A nanobody against a NarL/FixJ family response regulator

A methionine on one of the target's helices, the second of an adjacent pair, offered its flexible, nonpolar side chain at the middle of the site, with acidic residues toward the edges. The target was a DNA-binding NarL/FixJ family response regulator from Nonomuraea, possibly a single domain of it, and the binder was a 118-residue nanobody. All structures and binding outcomes described here were computed, not measured.

Target sequence: MTAIRVLIADDQADVRGAIMMILNGTDDIEVVGEAGDGEQAVTMARELRPDVVLMDVRMPRLDGVSAAGRLTGVCAVLILTTFATDEDASRARRAGVAGFLLKDTEATALVEAVRAAARGSG

Starting nanobody: QVQLVESGGGLVQPGGSLRLSCVASGFTFSTSQYNWFRQAPGKEREFVAGVDIETGLIYYADSVKGRFTVSRDDAKNTVYLQMNSLKPEDTGVYYCKRVDRDTYRSLWGQGTQVTVSS

Folding the sequences together gives this model.
């Protein structure tokens, strides 16, 4: 009934576009904004109040795990990245992110992860 | 006034082909992302294929890769879905959805019926 509102934070415009096609292919998920760096992601998440932020780890100005830490209590954060170290995963767990996924995750799994994160938002 | 109009649906035998069109009016074509969806009776609407006009990225659902091709005619503000090697499982109402990457507003067309049966 009410669409899940998603902000995509990634410094690569074509990656954001691909994720957007996948998510907007559903009846229940709506992309409401894009951010090109971690500082913009934090600012926009506070302004837009999405249900979920899909957050890349490696971004200029503020990395995605640090940004996720600043969004504790604001919205659910899913880390979605090409590459992650054990330290990145550890930091993400400490920041309380809703999930941690690689960008080569299948579209169906990405959609279900967004749905699961939205159910736990709050 | 803004509109998306799908056309090109019809009845076709298995193995046949159809070409769907989605004509957009009242939009900035270059900031658009156009996606094709389909819905069979009793099933959820599912993504088929899409194109981001600005970046040129084209994306296909696994179930249609190699059989369907997305193309565009920028001068006509039109996106096409060429459907080849059609199967009964491809039967459904096909919708075009346009999303503006500047405003994040979206609009659906009314749909065009595709029926694949002998």
């Amino acid at each position: 009934m009410t669409a899940i509102r998603v902000l995509i934070a990634d410094d690569q415009a074509d990656v954001r576009g691909a994720i957007m096609m996948i998510l907007n292919g559903t009846d229940d998920i709506e992309v409401v904004g894009e951010a090109g760096d971690g500082e913009q992601a934090v600012t926009m998440a506070r302004e837009l109040r999405p249900d979920v932020v899909l957050m890349d780890v490696r971004m200029p100005r503020l990395d995605g795990v640090s940004a996720a830490g600043r969004l504790t209590g604001v919205c659910a954060v899913l880390i979605l990245t090409t590459f992650a170290t054990d330290e990145d995963a550890s930091r993400a767990r400490r920041a309380g992110v809703a999930g941690f996924l690689l960008k080569d995750t299948e579209a169906t799994a990405l959609v279900e992860a967004v749905r699961a994160a939205a159910r736990g938002s709050g | 006034q803004v509109q998306l109009v799908e056309s090109g649906g019809g009845l076709v035998q298995p193995g046949g082909s159809l070409r769907l069109s989605c004509v957009a009016s009242g939009f900035t074509f270059s900031t658009s992302q156009y996606n094709w969806f389909r819905q069979a009776p009793g099933k959820e609407r599912e993504f088929v294929a899409g194109v981001d006009i600005e970046t040129g990225l084209i994306y296909y659902a696994d179930s249609v890769k190699g059989r369907f091709t997305v193309s565009r005619d920028d001068a006509k503000n039109t996106v096409y879905l060429q459907m080849n090697s059609l199967k009964p499982e491809d039967t459904g109402v096909y919708y075009c959805k346009r999303v503006d990457r500047d405003t994040y507003r979206s609009l659906w067309g009314q749909g065009t019926q595709v029926t694949v049966s002998s």

Residues are numbered sequentially along each chain, not by an antibody scheme. In the starting model, binder Gln33, Asn35 and Leu57 surrounded that methionine, target Met21. From CDR3, Val99, Arg101 and Tyr104 lay against target Met20, and the latter two also reached target Glu34. Each variant was compared with the parent sequence, meaning the best design up to that point. All substitutions were in the binder.

The first variant combined Asp52 to Ser with Tyr104 to Trp and was predicted to bind far worse. Asp52 in CDR2 had only grazed target Gly17 and Met21. Tyr104 had rested on target Met20 and the stretch from Val32 to Glu34, with a hydrogen bond to Glu34. Tryptophan is bulkier and lacks the hydroxyl, so it may have fitted poorly, but no reliable complex emerged to show this or to separate the substitutions.

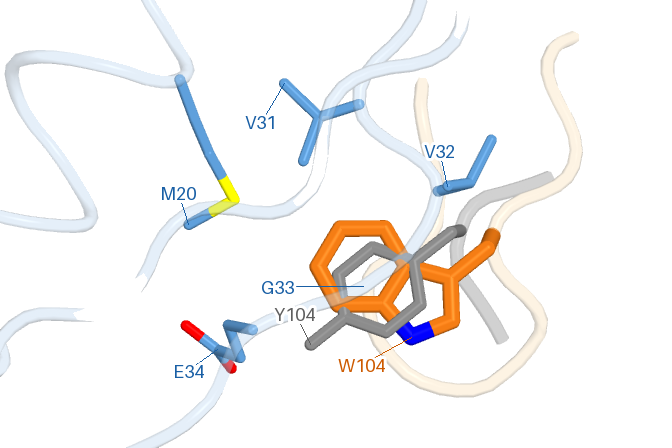
Tyr104 to Trp near target Met20 and Val31 to Glu34, with the old side chain in gray, the new one in orange and target residues in blue. These views use one predicted model apiece and draw its polar contacts as dashes; a bond that most other predictions lack is treated as absent in the text.

Asn35 to Leu, Val51 to Leu and Tyr104 to Leu together ranked worse. In CDR1, Leu35 kept the contact with target Met21 and added Asn24, while position 51 still only brushed Met21. Leu104 held on to target Met20, Val32 and Gly33 but lost Glu34, with which its side chain could not hydrogen bond. Some new contacts formed elsewhere, but binder Arg45 lost its salt bridge to target Asp27, and binder Lys97 its hydrogen bond to the target Asn24 backbone. Nonpolar packing apparently did not make up for these polar losses.

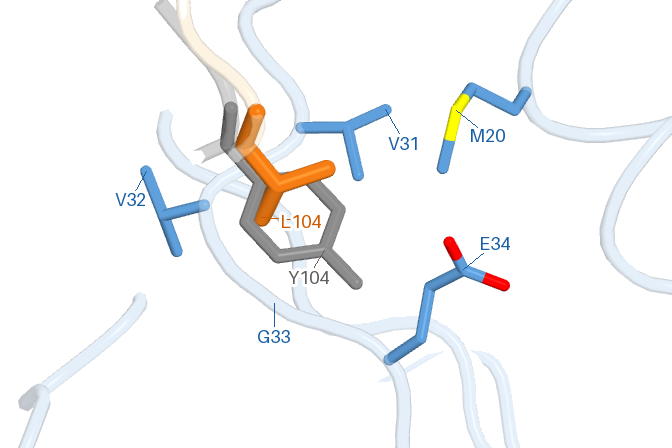
Tyr104 to Leu beside target Met20, Val31, Val32, Gly33 and Glu34.

On its own, Asn35 to Asp was predicted to destabilize the complex severely. Asn35 had packed against target Met21, and the variant had no dependable binding pose. The two side chains are almost the same shape, so the likely cause was chemical: a negative charge is costly to bury beside a methionine, and aspartate lacks the amide's hydrogen bond donor.

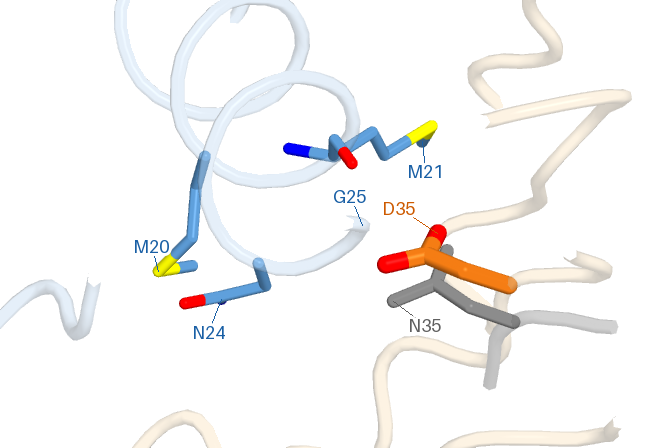
Asn35 to Asp with target Met20, Met21, Asn24 and Gly25.

A variant carrying Asp52 to Arg, Tyr59 to Ser and Arg101 to Ser was predicted to bind worse. Tyr59 in CDR2 had leaned on target Ile22. Arg101 had packed on target Met20 and formed a salt bridge with Glu34, despite the like charge of target Arg16 nearby. Serine is too short to do either residue's job, and Arg52 added bulk near target Gly17 and Met21. Any of these could have mattered, as the complex could not be modelled with confidence.

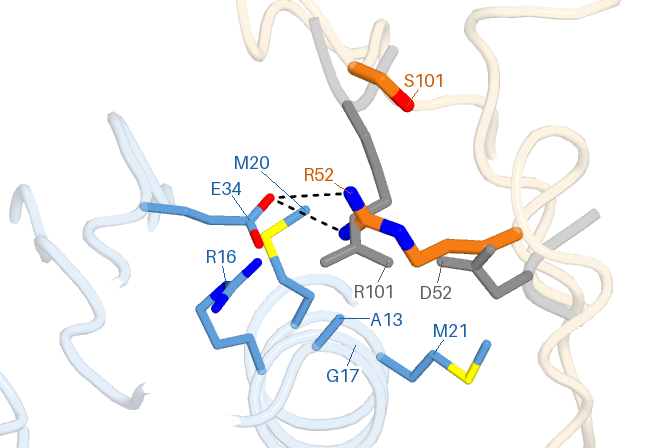
Arg101 to Ser and Asp52 to Arg near target Arg16, Gly17, Met20, Met21 and Glu34.

The ranking was far worse for Ile53 to Val, Arg101 to Tyr and Asp102 to Pro, made together. Neither Ile53 nor Asp102 had touched the target consistently. Tyrosine could not reproduce the salt bridge from Arg101 to target Glu34, and proline may have distorted CDR3. Without a trustworthy pose, both explanations remained inferences.

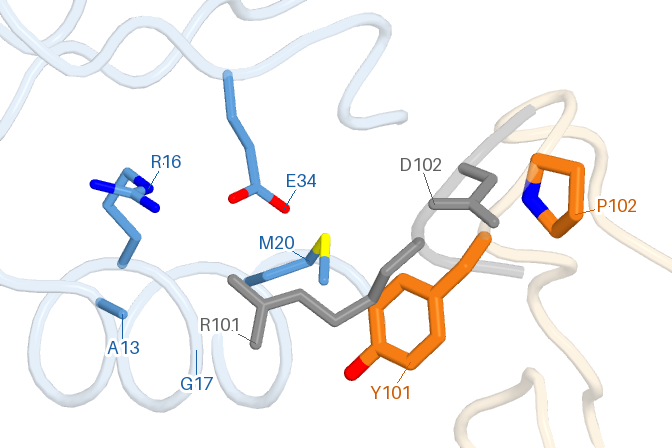
Arg101 to Tyr and Asp102 to Pro alongside target Ala13, Arg16, Gly17, Met20 and Glu34.

Gly50 to Ala, Ile58 to Thr and Ser106 to Arg were jointly predicted to stabilize the complex. Ala50, like the glycine, only skimmed target Met21, and Thr58 came into marginal contact with it. The clearest change was in CDR3. Ser106 had made no lasting contact, whereas the long, positive arginine packed against target Glu30, formed a salt bridge with it and hydrogen bonded to the Val31 backbone. Binder Phe37 lost its contact with target Asn24. The variant did not reveal which substitution produced the gain, and all three entered the parent sequence.

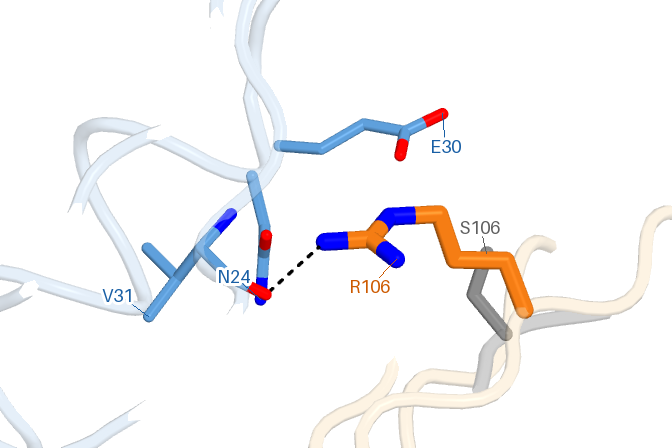
Ser106 to Arg with target Asn24, Glu30 and Val31.

Ala50 to Tyr, a single substitution, was predicted to bind far worse. Alanine had sat just within reach of target Met21, and with tyrosine no credible complex was found. Since glycine and alanine had both been accommodated, the position probably had room for only a small side chain.

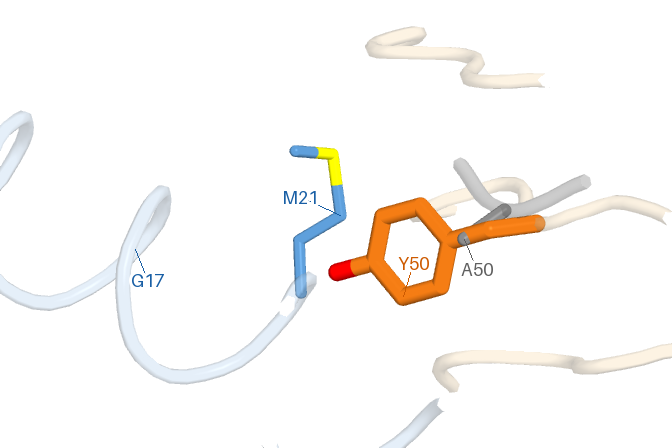
Ala50 to Tyr near target Gly17 and Met21.

Pairing Asp102 to Arg with the reversion of Arg106 to Ser left the ranking about the same. Position 102 stayed clear of the target, and Ser106 gave up the contacts with target Glu30 and Val31. Either those contacts were worth less than they appeared, or the charge reversal at 102 compensated from a distance on this acidic surface. The parent sequence kept Arg106.

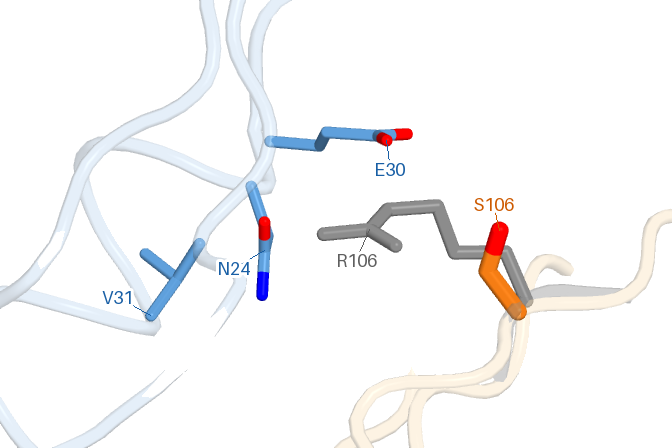
Arg106 to Ser beside target Asn24, Glu30 and Val31.

Gln33 to Arg, Asn35 to Ser and Tyr59 to Lys were together predicted to destabilize the complex greatly. In the parent sequence, Gln33 had packed on both target Met20 and Met21 and hydrogen bonded to the backbone of Gly17 and Met21. Asn35 had lightly touched target Met21, Asn24 and Gly25, and Tyr59 had covered Met21, Ile22 and Ala107. No convincing pose remained. Long, charged side chains plausibly suited this largely nonpolar patch badly, though their effects were not separated from that of Ser35.

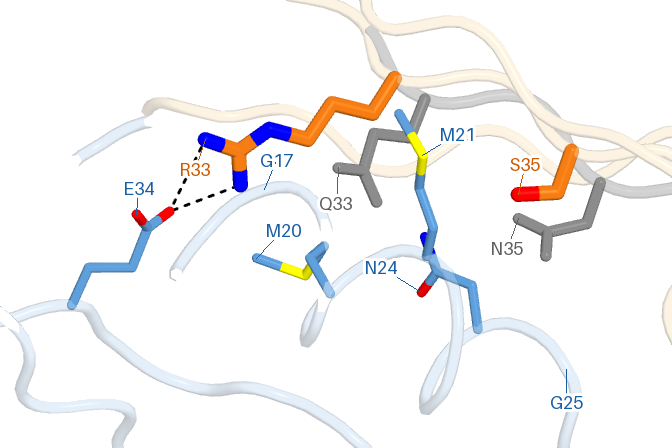
Gln33 to Arg and Asn35 to Ser around target Gly17, Met20, Met21, Asn24 and Gly25.

The variant with Tyr59 to Ile and Tyr104 to Pro ranked far worse. It removed the ring lying on target Met21, Ile22 and Ala107, along with the ring spanning target Met20 and Val31 to Glu34. Isoleucine is nonpolar but has no broad, flat face, and proline both constrains the backbone and lacks a hydroxyl for Glu34. The modelled pose was too uncertain to apportion the damage.

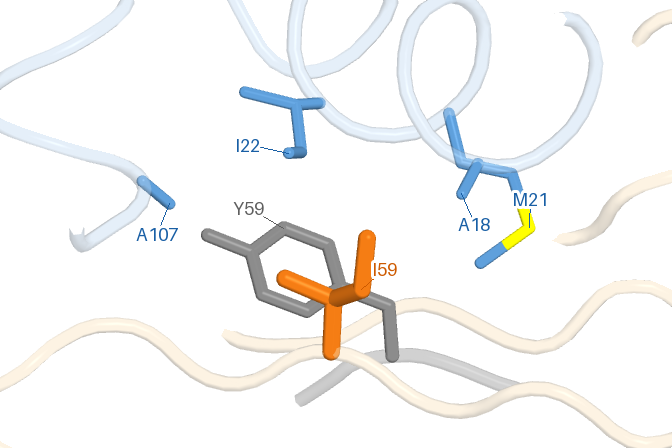
Tyr59 to Ile with target Ala18, Met21, Ile22 and Ala107.

Predicted binding was far worse with Val99 to Ile and Tyr104 to Arg. Val99 had touched target Met20 and Asn24, while Ile99 touched only Asn24. Arg104 formed a salt bridge with target Glu34 but, of the tyrosine's packing, kept only Val32. Binder Lys97 also lost its hydrogen bond to the target Asn24 backbone. Leucine at 104 had offered packing without the polar bond, and arginine offered the reverse, which suggested that the site favored tyrosine for supplying both. Neither substitution had been tested alone, however.

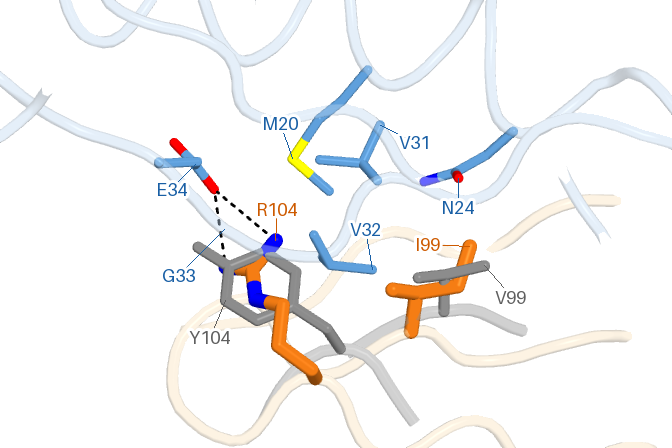
Tyr104 to Arg and Val99 to Ile near target Met20, Asn24 and Val31 to Glu34.

Gln33 to Thr, with no other substitution, was predicted to bind better. Threonine gave up the glutamine's hydrogen bonds to the backbone of target Gly17 and Met21, and its packing on Met21, but stayed against Met20 and hydrogen bonded to Asn24. Binder Asn35 gained a hydrogen bond to the target Met21 backbone, while binder Arg101 lost one it had been making to the target Ala13 backbone. The shorter side chain may have let CDR1 settle more comfortably against the helix. Thr33 was carried forward.

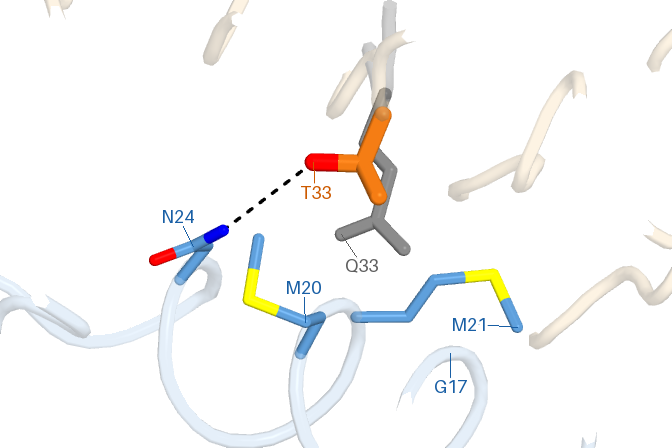
Gln33 to Thr with target Gly17, Met20, Met21 and Asn24.

Asp100 to Ser made essentially no difference to predicted binding. Neither side chain at this CDR3 position contacted the target steadily. Neighboring Arg101 recovered its hydrogen bond to the target Ala13 backbone, with no evident benefit, and the parent sequence stayed as it was.

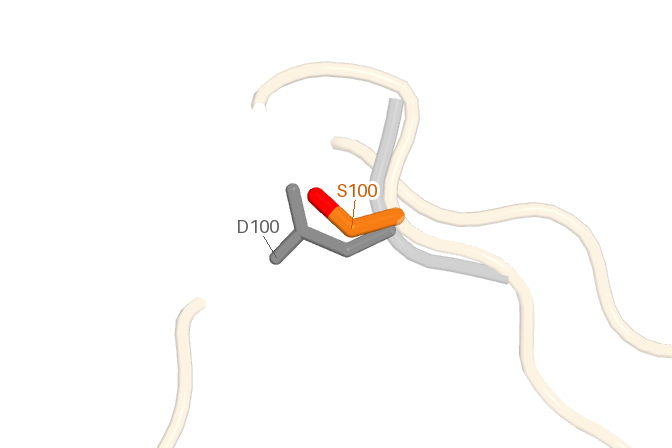
Asp100 to Ser, with no target residue close enough to be drawn.

Thr31 to Val combined with Asp100 to Ser ranked level with the parent sequence. Position 31 in CDR1 stayed off the interface with either residue, so exchanging its hydroxyl for a methyl had little to act on. Binder Arg101 again bonded to target Ala13. The variant was not retained.

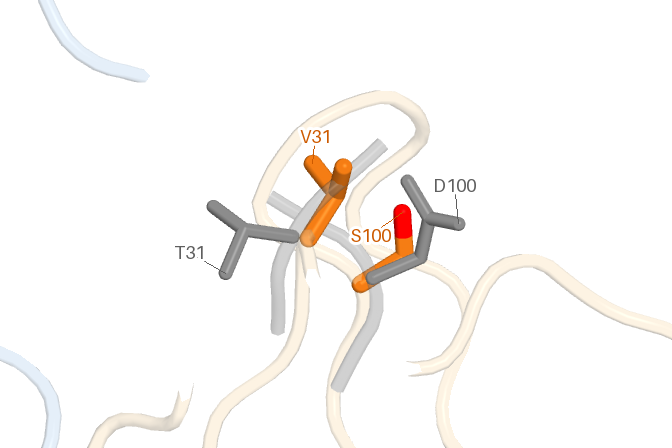
Thr31 to Val and Asp100 to Ser, with no target residue near enough to show.

Ile53 to Leu, Asp100 to Ser and Asp102 to Val together ranked better. None of these positions had a steady target contact before or after, and the restored bond from binder Arg101 to target Ala13 had also appeared in variants that did not improve. The contacts therefore did not explain the gain. Removing two negative charges near an acidic surface might have helped, as might a change in loop shape, although Ser100 alone had been neutral. This variant became the parent sequence.

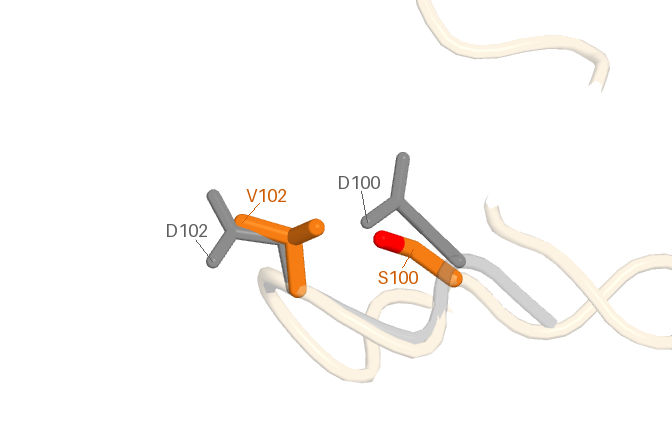
Asp100 to Ser and Asp102 to Val, with no target residue within drawing range.

Asn35 to His with Glu54 to Leu was predicted to stabilize the complex. His35 preserved the asparagine's hydrogen bond to the target Met21 backbone and its packing on Asn24, then added a bond to the Gly25 backbone and packing on Met21. A ring that can hydrogen bond without carrying a charge seemed well matched to this spot. Binder Arg106 gained a hydrogen bond to target Asn24, while binder Thr33 and Val99 drew away from target Met20, and Val99 from Asn24 too. Position 54 made no steady contact either way, but its lost negative charge could have contributed. Both substitutions were kept.

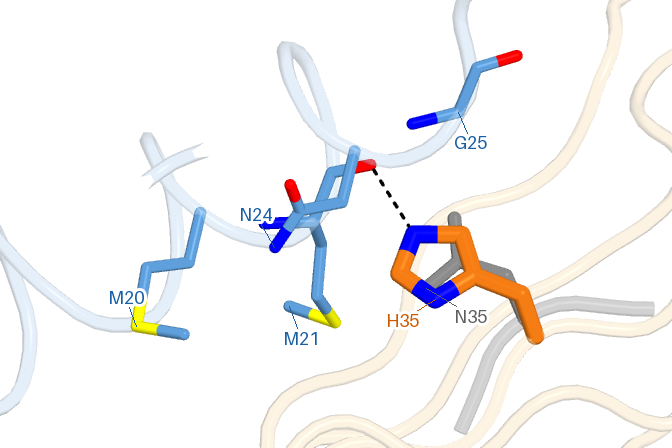
Asn35 to His with target Met20, Met21, Asn24 and Gly25.

That variant was the best overall and ranked far better than the starting nanobody, with a confidently predicted interface. It carried Thr33, His35, Ala50, Leu53, Leu54, Thr58, Ser100, Val102 and Arg106.

Final nanobody: QVQLVESGGGLVQPGGSLRLSCVASGFTFSTSTYHWFRQAPGKEREFVAAVDLLTGLTYYADSVKGRFTVSRDDAKNTVYLQMNSLKPEDTGVYYCKRVSRVTYRRLWGQGTQVTVSS

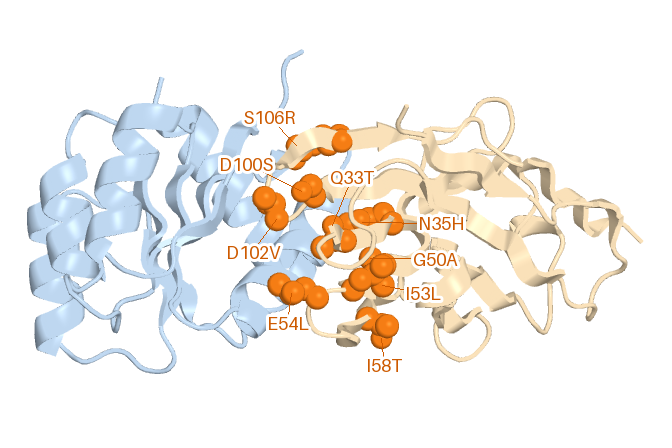
The whole final complex, with the target in pale blue, the binder in pale orange and side chains that differ from the start as orange spheres.

The predictions favored a binder that enclosed target Met21 with uncharged, well-fitted side chains: histidine at 35, a small residue at 50 and tyrosine at 59, which also covered target Ile22. At binder position 33 they preferred the short, polar threonine to glutamine. Around target Met20 and Glu34, they favored side chains combining packing with a polar bond, namely binder Arg101 and Tyr104. Binder Lys97 held the target Asn24 backbone, and Arg106 paired with target Glu30, though it appeared replaceable. The clearest things to avoid were a negative charge at binder position 35 and a large ring at 50. Every variant that replaced Asp52, Tyr59, Arg101 or Tyr104 also ranked worse, always alongside other substitutions, so the predictions supported keeping these residues without establishing the worth of each.